The target was a DUF424 domain-containing protein.

Target sequence: MEEMRDTMYLKVHRIRGEVMVAVCDSELLGKTFDEGALSLTVEEAFFGEEVATVREVAEALAGASIANMVGEKAVACGIETKCIDGRNILKIDGVPTAQMVRM

Starting nanobody, numbered sequentially along the chain: QLQLVESGGGLVQAGGSLRLSCTASGSVYKMGWFRQGPGKEREFVAYIYTSSGKTYYADSVKGRFTISRDNAKNTLYLQMNSLKSEDTAVYYCAANLELMFFLTVWGKGTRVTVSS

Computed backbone of the complex, before any changes:
């Protein structure tokens, strides 16, 4: 039996024909992280409640016009799918976050 | 880099008025005010959306506080009238970038003290 320890939440939003994907590491949902003048809030309304596998996240990111990724696993998926690169990652209180906007 | 600079805090008698200002150094999607009273969690006061100009207020301040923005000066205002002792708090300017609304940029805060 495969052990599923660190899952992600995935939510797909449709905005005027654009596909916006929100992904966060499951343990981060509902938390707020502060560093300097920045505050990162992983809101349930935006990031989910629906658990997704790495494969499901990768497929969603590949089809996204806009992607918001929070957490080590979510950002790693973004790098692996070439949705983002390392220059586009911001860390807040040790939590990596990234955004992609495809025009 | 977005930076927020607040001003206008001070000591005021109950029933009086005060106007807070917050100047932003860059483009924002919405701006607002939060406050934190002694021993309390930070609470929402008001927001304004930059493009539509729509405003939203906490119930505790409706009818007494007015949020507005001067686009030419990139400055957010909070006009506070009929002040009460329970309005005593540090007031924080906050801003959100378009499409990154999960990120909030905070000012350092300005103290408002309402004496009876």
């Amino acid at each position: 039996m495969e052990e599923m320890r660190d899952t992600m939440y995935l939510k797909v939003h449709r905005i005027r024909g654009e596909v916006m994907v929100a992904v966060c590491d499951s343990e981060l949902l509902g938390k707020t992280f502060d560093e300097g003048a920045l505050s990162l809030t992983v809101e349930e309304a935006f990031f989910g409640e629906e658990v997704a596998t790495v494969r499901e996240v990768a497929e969603a990111l590949a089809g996204a016009s806009i992607a918001n990724m929070v957490g080590e696993k979510a950002v790693a998926c973004g790098i692996e799918t070439k949705c983002i690169d390392g220059r586009n990652i911001l860390k807040i209180d040790g939590v990596p976050t990234a955004q992609m906007v495809r025009m | 880099q977005l930076q927020l600079v607040e001003s206008g805090g001070g000591l005021v008698q109950a029933g009086g008025s005060l106007r807070l200002s917050c100047t932003a150094s860059g483009s924002v999607y919405k701006m607002g005010w939060f406050r934190q009273g002694p021993g309390k969690e930070r609470e929402f006061v008001a927001y304004i959306y930059t493009s539509s100009g729509k405003t939203y207020y906490a119930d505790s301040v409706k009818g007494r506080f007015t949020i507005s923005r001067d686009n030419a000066k990139n400055t957010l205002y909070l006009q506070m009238n009929s002040l009460k002792s329970e309005d005593t708090a540090v007031y924080y300017c906050a801003a959100n970038l378009e499409l990154m609304f999960f990120l909030t940029v905070w000012g350092k805060g300005t103290r408002v003290t309402v004496s009876s």

All structures and binding changes described here were predicted by computation, and none was observed in an experiment.

## Mutant 1: positions 99 and 104

The binder received two substitutions, L to K at position 99 and T to S at position 104. L99 had rested against target I66 and made a backbone hydrogen bond to target Q99, while T104 had paired backbone to backbone with target S39.

The mutant underperformed the starting design in silico, leaving that design as the incumbent, the best so far. No reliable binding geometry emerged. A charge beside hydrophobic I66 may have been costly, but the serine could also have contributed.

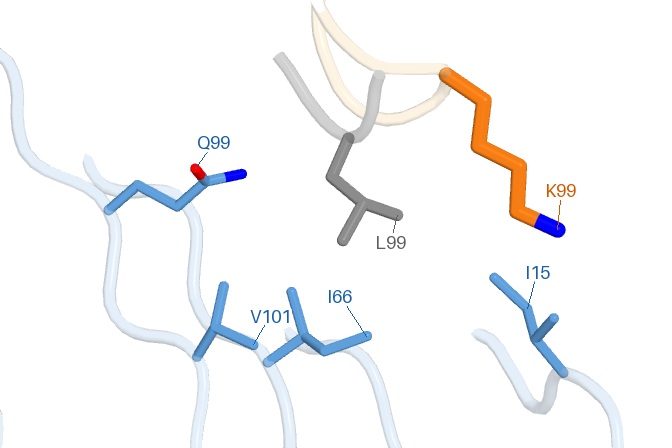
L to K at position 99, overlaid on the earlier pose, with the old side chain gray, the new one orange and target I15, I66, Q99 and V101 blue. Only one of the repeated predictions is pictured each time, with dashes for its possible hydrogen bonds; the text follows the consensus of the predictions, so the two can differ.

## Mutant 2: positions 102 and 103

F to Y at position 102 came with L to M at position 103. F102 had nestled among target L40, F46, F47, N68 and V70, its backbone bonded to that of T41. L103 had touched target L40.

The result was a predicted loss, and the binder could not be placed with confidence. Tyrosine's hydroxyl may have lacked a partner in that largely nonpolar pocket.

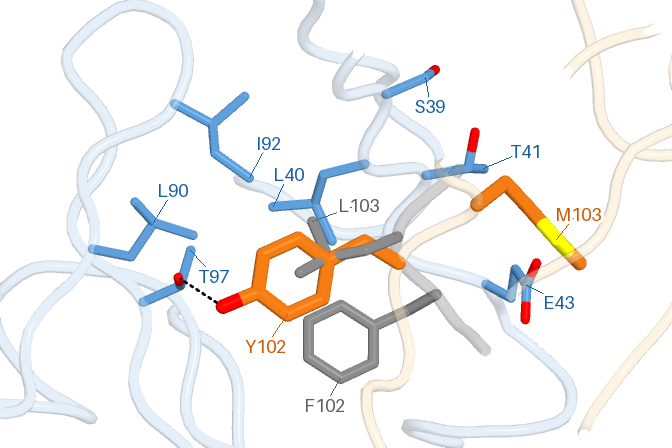
F to Y at position 102 and L to M at position 103, near target L40, T41 and I92.

## Mutant 3: positions 102 and 105

F to S at position 102 changed the pocket residue, and V to D at position 105 replaced a valine lying against target L38.

This pair underperformed in silico and yielded no dependable pose. Both substitutions put polar groups where hydrophobic contacts had been, so either could have been responsible.

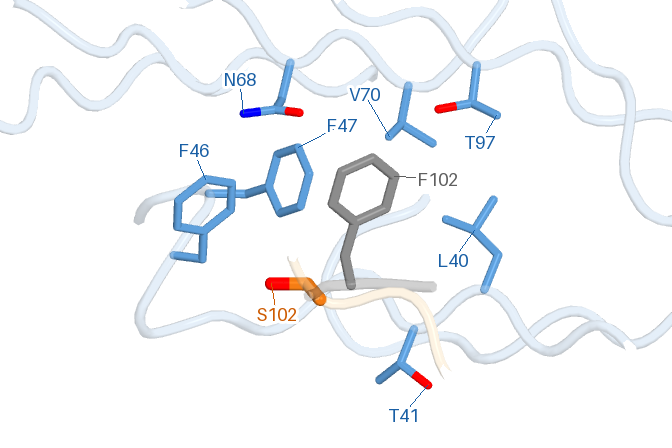
F to S at position 102, overlaid on the earlier pose among target L40, F46, F47 and V70.

## Mutant 4: position 99

The only substitution was L to Y at position 99, where leucine had contacted target I66 and Q99.

It outperformed the starting design in silico and became the incumbent. Y99 kept those contacts, reached target M20 and M103, hydrogen-bonded to target R16 and added a backbone hydrogen bond to target N68. The broad ring probably covered hydrophobic surface that leucine could not reach.

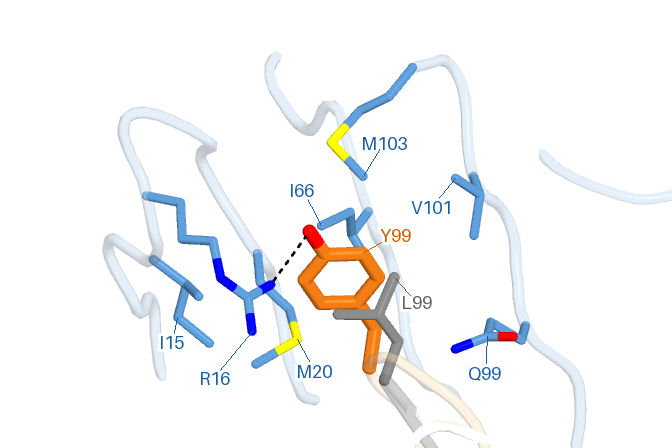
L to Y at position 99, with target R16, M20, I66 and M103.

## Mutant 5: positions 99 and 103

Y to G at position 99 was combined with L to I at position 103. The tyrosine had covered target M20, I66 and M103, and the leucine had met target L40.

A predicted loss followed, with the binder's placement uncertain. Glycine has no side chain and loosens a loop, a plausible cause, although isoleucine's effect was not separated.

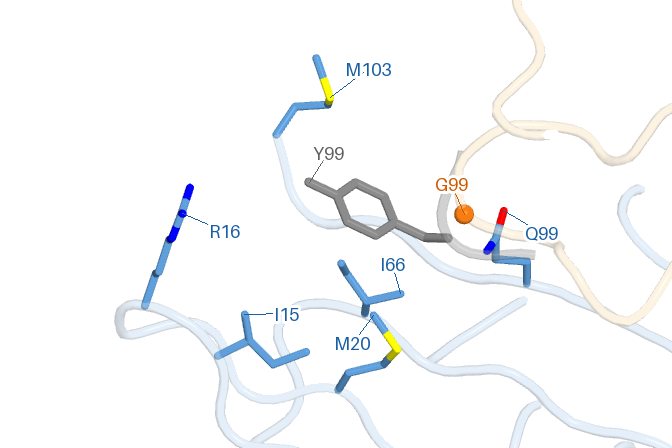
Y to G at position 99, beside target M20, I66 and M103.

## Mutant 6: positions 54 and 100

This mutant carried K to D at position 54 and M to Q at position 100. K54 had made no lasting contact with the target, whereas M100 had leaned on target Q99.

The pair brought a predicted gain, and both substitutions joined Y99 in the incumbent. D54 stayed off the interface and Q100 still leaned on target Q99, so the contacts did not explain the improvement.

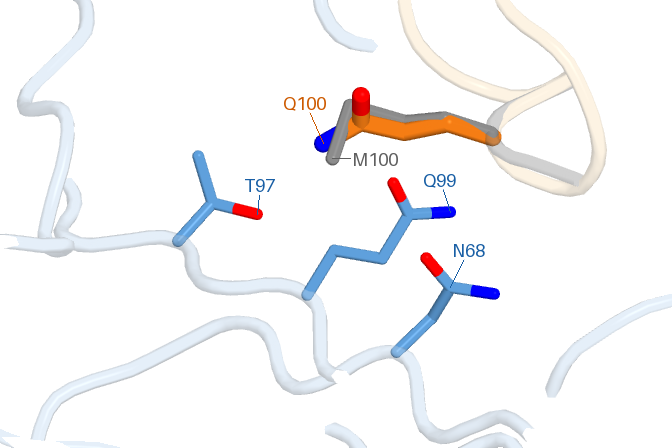
M to Q at position 100, near target N68, T97 and Q99.

## Mutant 7: positions 98 and 105

E to H at position 98 accompanied V to L at position 105. E98 had formed a salt bridge with target R16, and V105 had touched target L38.

In silico, the mutant underperformed the incumbent. H98 only grazed target Q99, while L105 contacted target A37 as well as L38. Losing the charge pair may have outweighed the added packing.

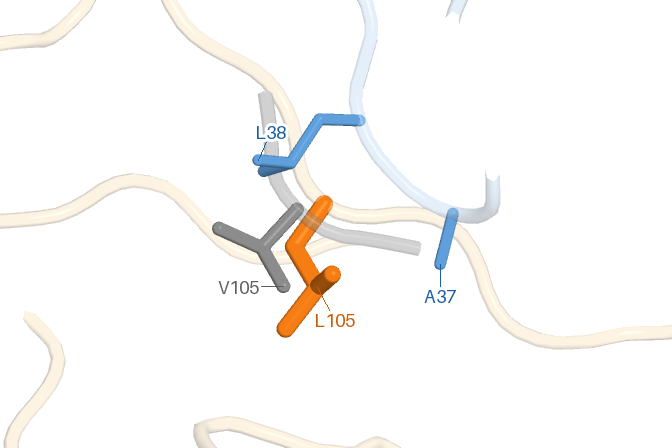
V to L at position 105, beside target A37 and L38.

## Mutant 8: positions 30 and 101

The substitutions were K to R at position 30, which had no stable target contact, and F to P at position 101, which had lain against target F46.

The predicted gain was large, and both were carried into the incumbent. R30 made no stable contact either, and P101 still met target F46. Proline restricts the backbone and may have held the loop in its binding shape, but the contacts showed no cause and neither substitution was tested alone.

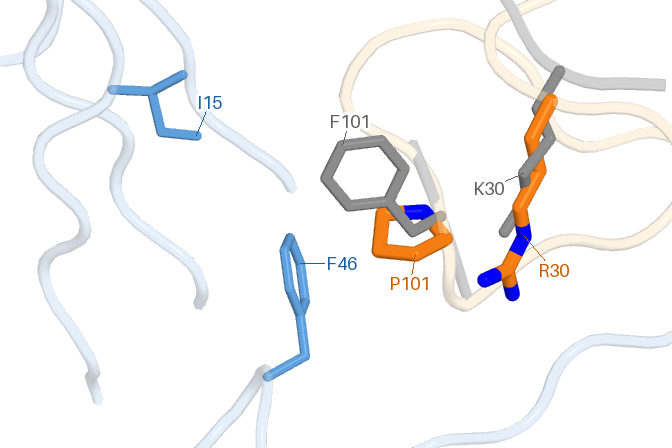
F to P at position 101 and K to R at position 30, with target I15 and F46.

## Mutant 9: positions 102 and 103

F to D at position 102 and L to F at position 103 replaced the pocket residue and its neighbor, both of which had touched target L40.

The mutant underperformed by a wide margin in silico, with no trustworthy pose. Burying aspartate among hydrophobic residues would strip water from its charge at considerable cost, and the larger residue at 103 may have added crowding.

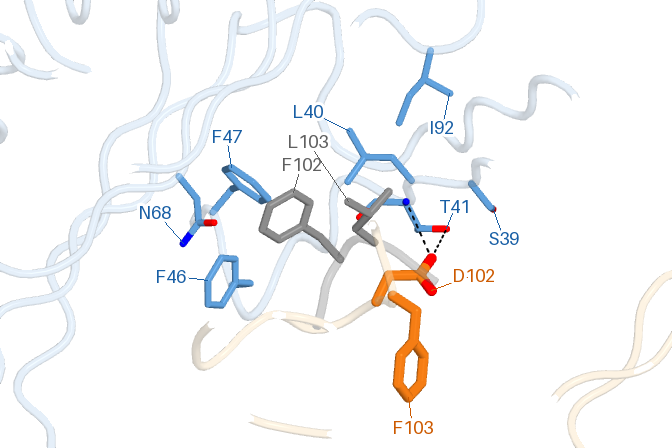
F to D at position 102 and L to F at position 103, among target L40, F46, F47 and I92.

## Mutant 10: positions 96 and 97

N to D at position 96 was paired with L to P at position 97. Neither original residue had consistently touched the target.

A large predicted loss resulted. The new residues also stayed off the target, yet binder F102 lost its contact with target V70. This suggested an indirect effect, in which a proline or a new charge at the loop's base distorted the binding segment.

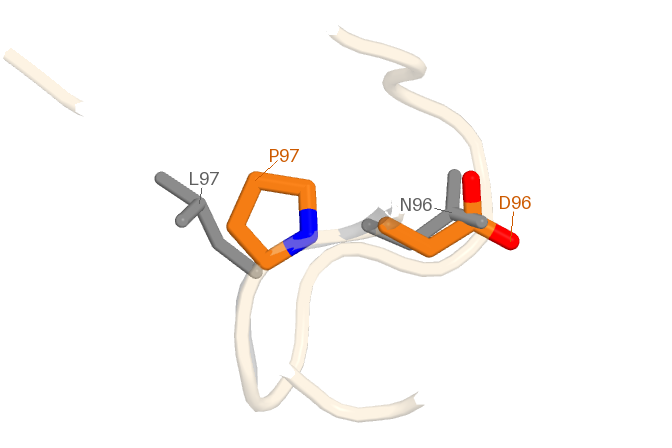
N to D at position 96 and L to P at position 97, with no target residue near enough to draw.

## Mutant 11: positions 99 and 105

Y to M at position 99 came with V to W at position 105. In this incumbent, Y99 had covered target I15, M20, I66 and M103, and V105 had met target L38.

The outcome was a predicted loss. M99 made backbone hydrogen bonds to target N68 and Q99 but packed only against I66. Binder W105, and now W106 too, touched target L38, which apparently did not compensate for the missing tyrosine ring.

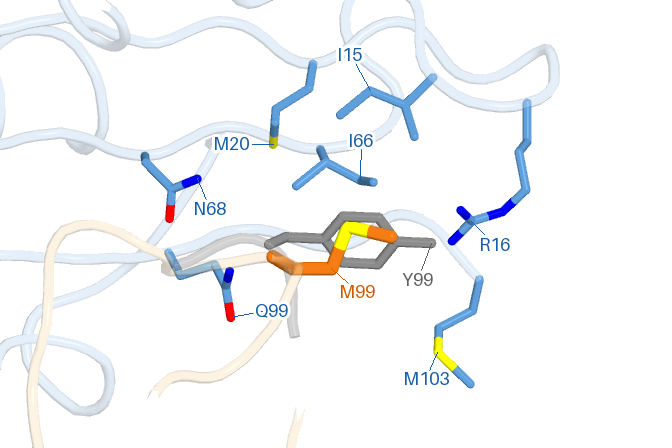
Y to M at position 99, with target I15, M20, I66 and M103.

## Mutant 12: positions 98 and 102

This mutant combined E to Y at position 98 with F to L at position 102. E98 by then only brushed target R16 and Q99, while F102 still occupied the pocket.

It underperformed heavily in silico, and its pose was unresolved. Leucine is hydrophobic but lacks phenylalanine's size and flat face, so pocket shape may have mattered. The bulky tyrosine at 98 remained an alternative explanation.

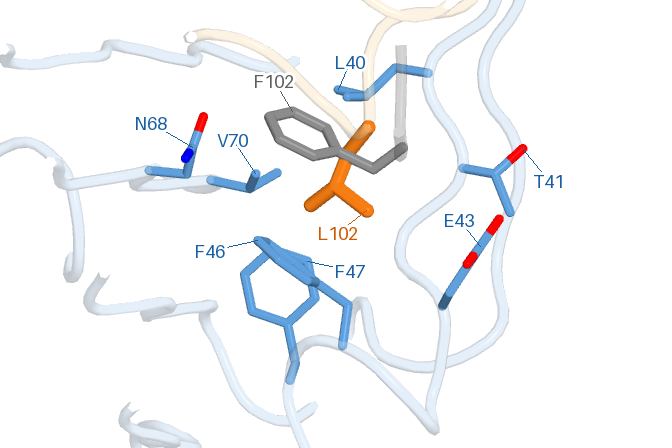
F to L at position 102, among target L40, F46, F47 and V70.

## Mutant 13: positions 99 and 100

Y to I at position 99 and Q to N at position 100 altered neighbors that had contacted the target's I66 patch and its Q99, respectively.

Together they produced a large predicted loss, without a reliable model of the complex. Both side chains became shorter and may have fallen short of their partners.

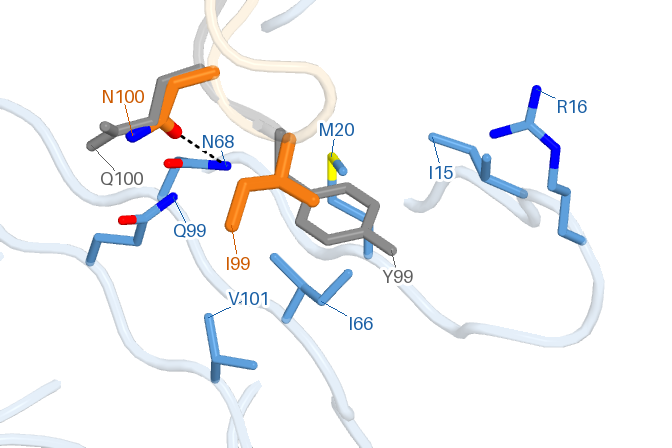
Y to I at position 99 and Q to N at position 100, near target M20, I66 and Q99.

## Mutant 14: positions 99 and 104

Y to R at position 99 replaced the ring on the target's I66 patch, and T to E at position 104 changed the residue paired with target S39.

The mutant greatly underperformed in silico. R99 formed a salt bridge with target E18 and retained I66, but gave up target I15, M20 and M103. E104 kept the backbone pairing, while binder W106 lost its hydrogen bond to target S39. The new charge pair seemingly could not offset these losses.

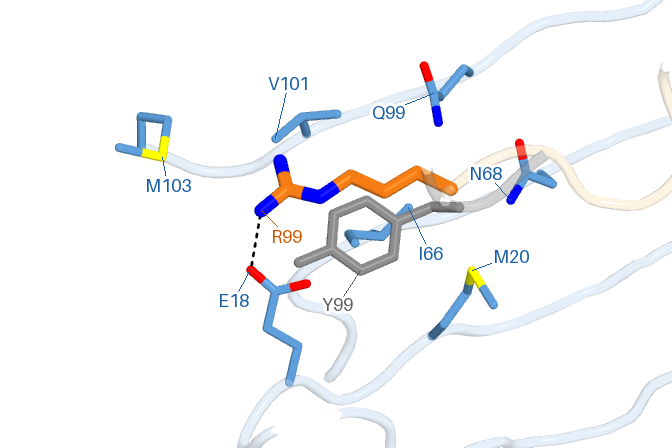
Y to R at position 99, with target E18, M20, I66 and M103.

## Mutant 15: position 104

T to H at position 104 stood alone. Threonine's backbone had hydrogen-bonded to that of target S39.

This gave a predicted loss. The backbone bond survived, but binder F102 lost target V70 and binder W106 lost its hydrogen bond to S39. Threonine favors extended strands and may have kept its neighbors aligned.

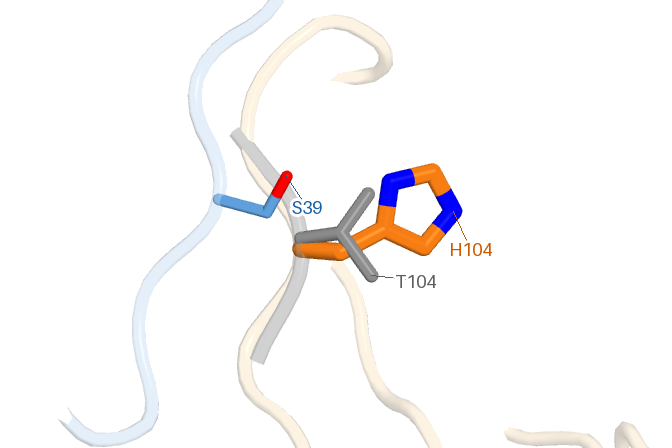
T to H at position 104, beside target S39.

## Mutant 16: positions 101 and 103

P to V at position 101 was joined by L to K at position 103. The proline had touched target F46, and the leucine target L40.

The predicted loss was large, and no convincing pose was found. A looser loop, a charge beside hydrophobic L40, or both could have accounted for it.

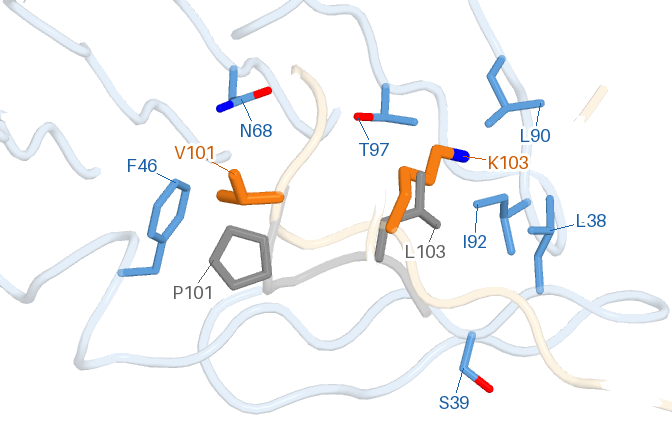
P to V at position 101 and L to K at position 103, overlaid on the earlier pose near target L38, F46 and I92.

## Mutant 17: positions 99 and 102

Y to V at position 99 and F to N at position 102 replaced the rings on the target's I66 patch and in its pocket.

In silico, this mutant underperformed severely. Backbone hydrogen bonds persisted, but V99 packed only against target I66, and N102 only against target F46 and F47. Binder E98 gained contact with target I15, and binder L103 and W106 with target L38, apparently too little to replace the aromatic packing.

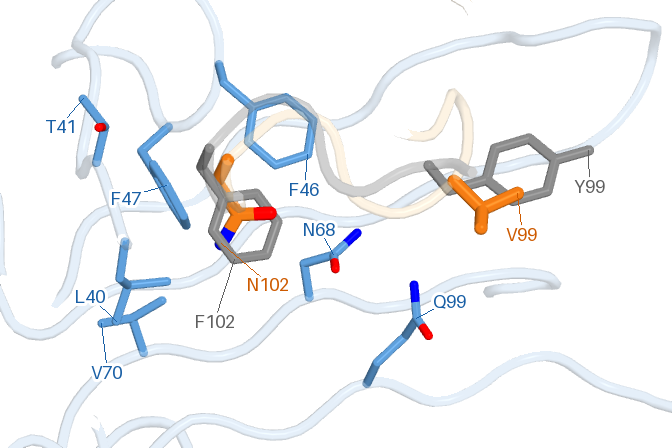
Y to V at position 99 and F to N at position 102, with target L40, F46, F47 and Q99.

## The overall best design

Mutant 8 remained the incumbent and far outperformed the starting design in silico. It carried K to R at position 30, K to D at position 54, L to Y at position 99, M to Q at position 100 and F to P at position 101.

Final sequence: QLQLVESGGGLVQAGGSLRLSCTASGSVYRMGWFRQGPGKEREFVAYIYTSSGDTYYADSVKGRFTISRDNAKNTLYLQMNSLKSEDTAVYYCAANLEYQPFLTVWGKGTRVTVSS

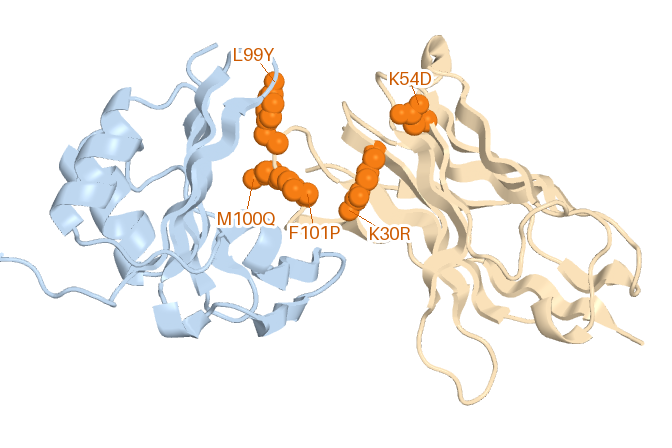
The final complex, with the target pale blue, the binder pale orange and side chains that differ from the start as orange spheres.

Binder residues 99 to 106 carried the modelled interface. The predictions favored tyrosine at 99, spread over target I15, M20, I66 and M103, and phenylalanine at 102, seated among target L40, F46, F47, N68 and V70. Only the tyrosine's benefit was isolated, though every mutant that replaced F102 underperformed.

Between these rings, the favored design had glutamine at 100 against target Q99 and proline at 101 against target F46, each acquired alongside another substitution. The backbones of binder F102, T104 and W106 paired with target T41, S39 and A37, with threonine preferred at 104. Medium-sized hydrophobic side chains, leucine at 103 and valine at 105, met target L40 and L38.

The predictions argued against smaller or charged residues at 99 and 102, charges at 103 to 105, and disturbing the loop's base at 96 to 98, although these warnings rested on paired substitutions.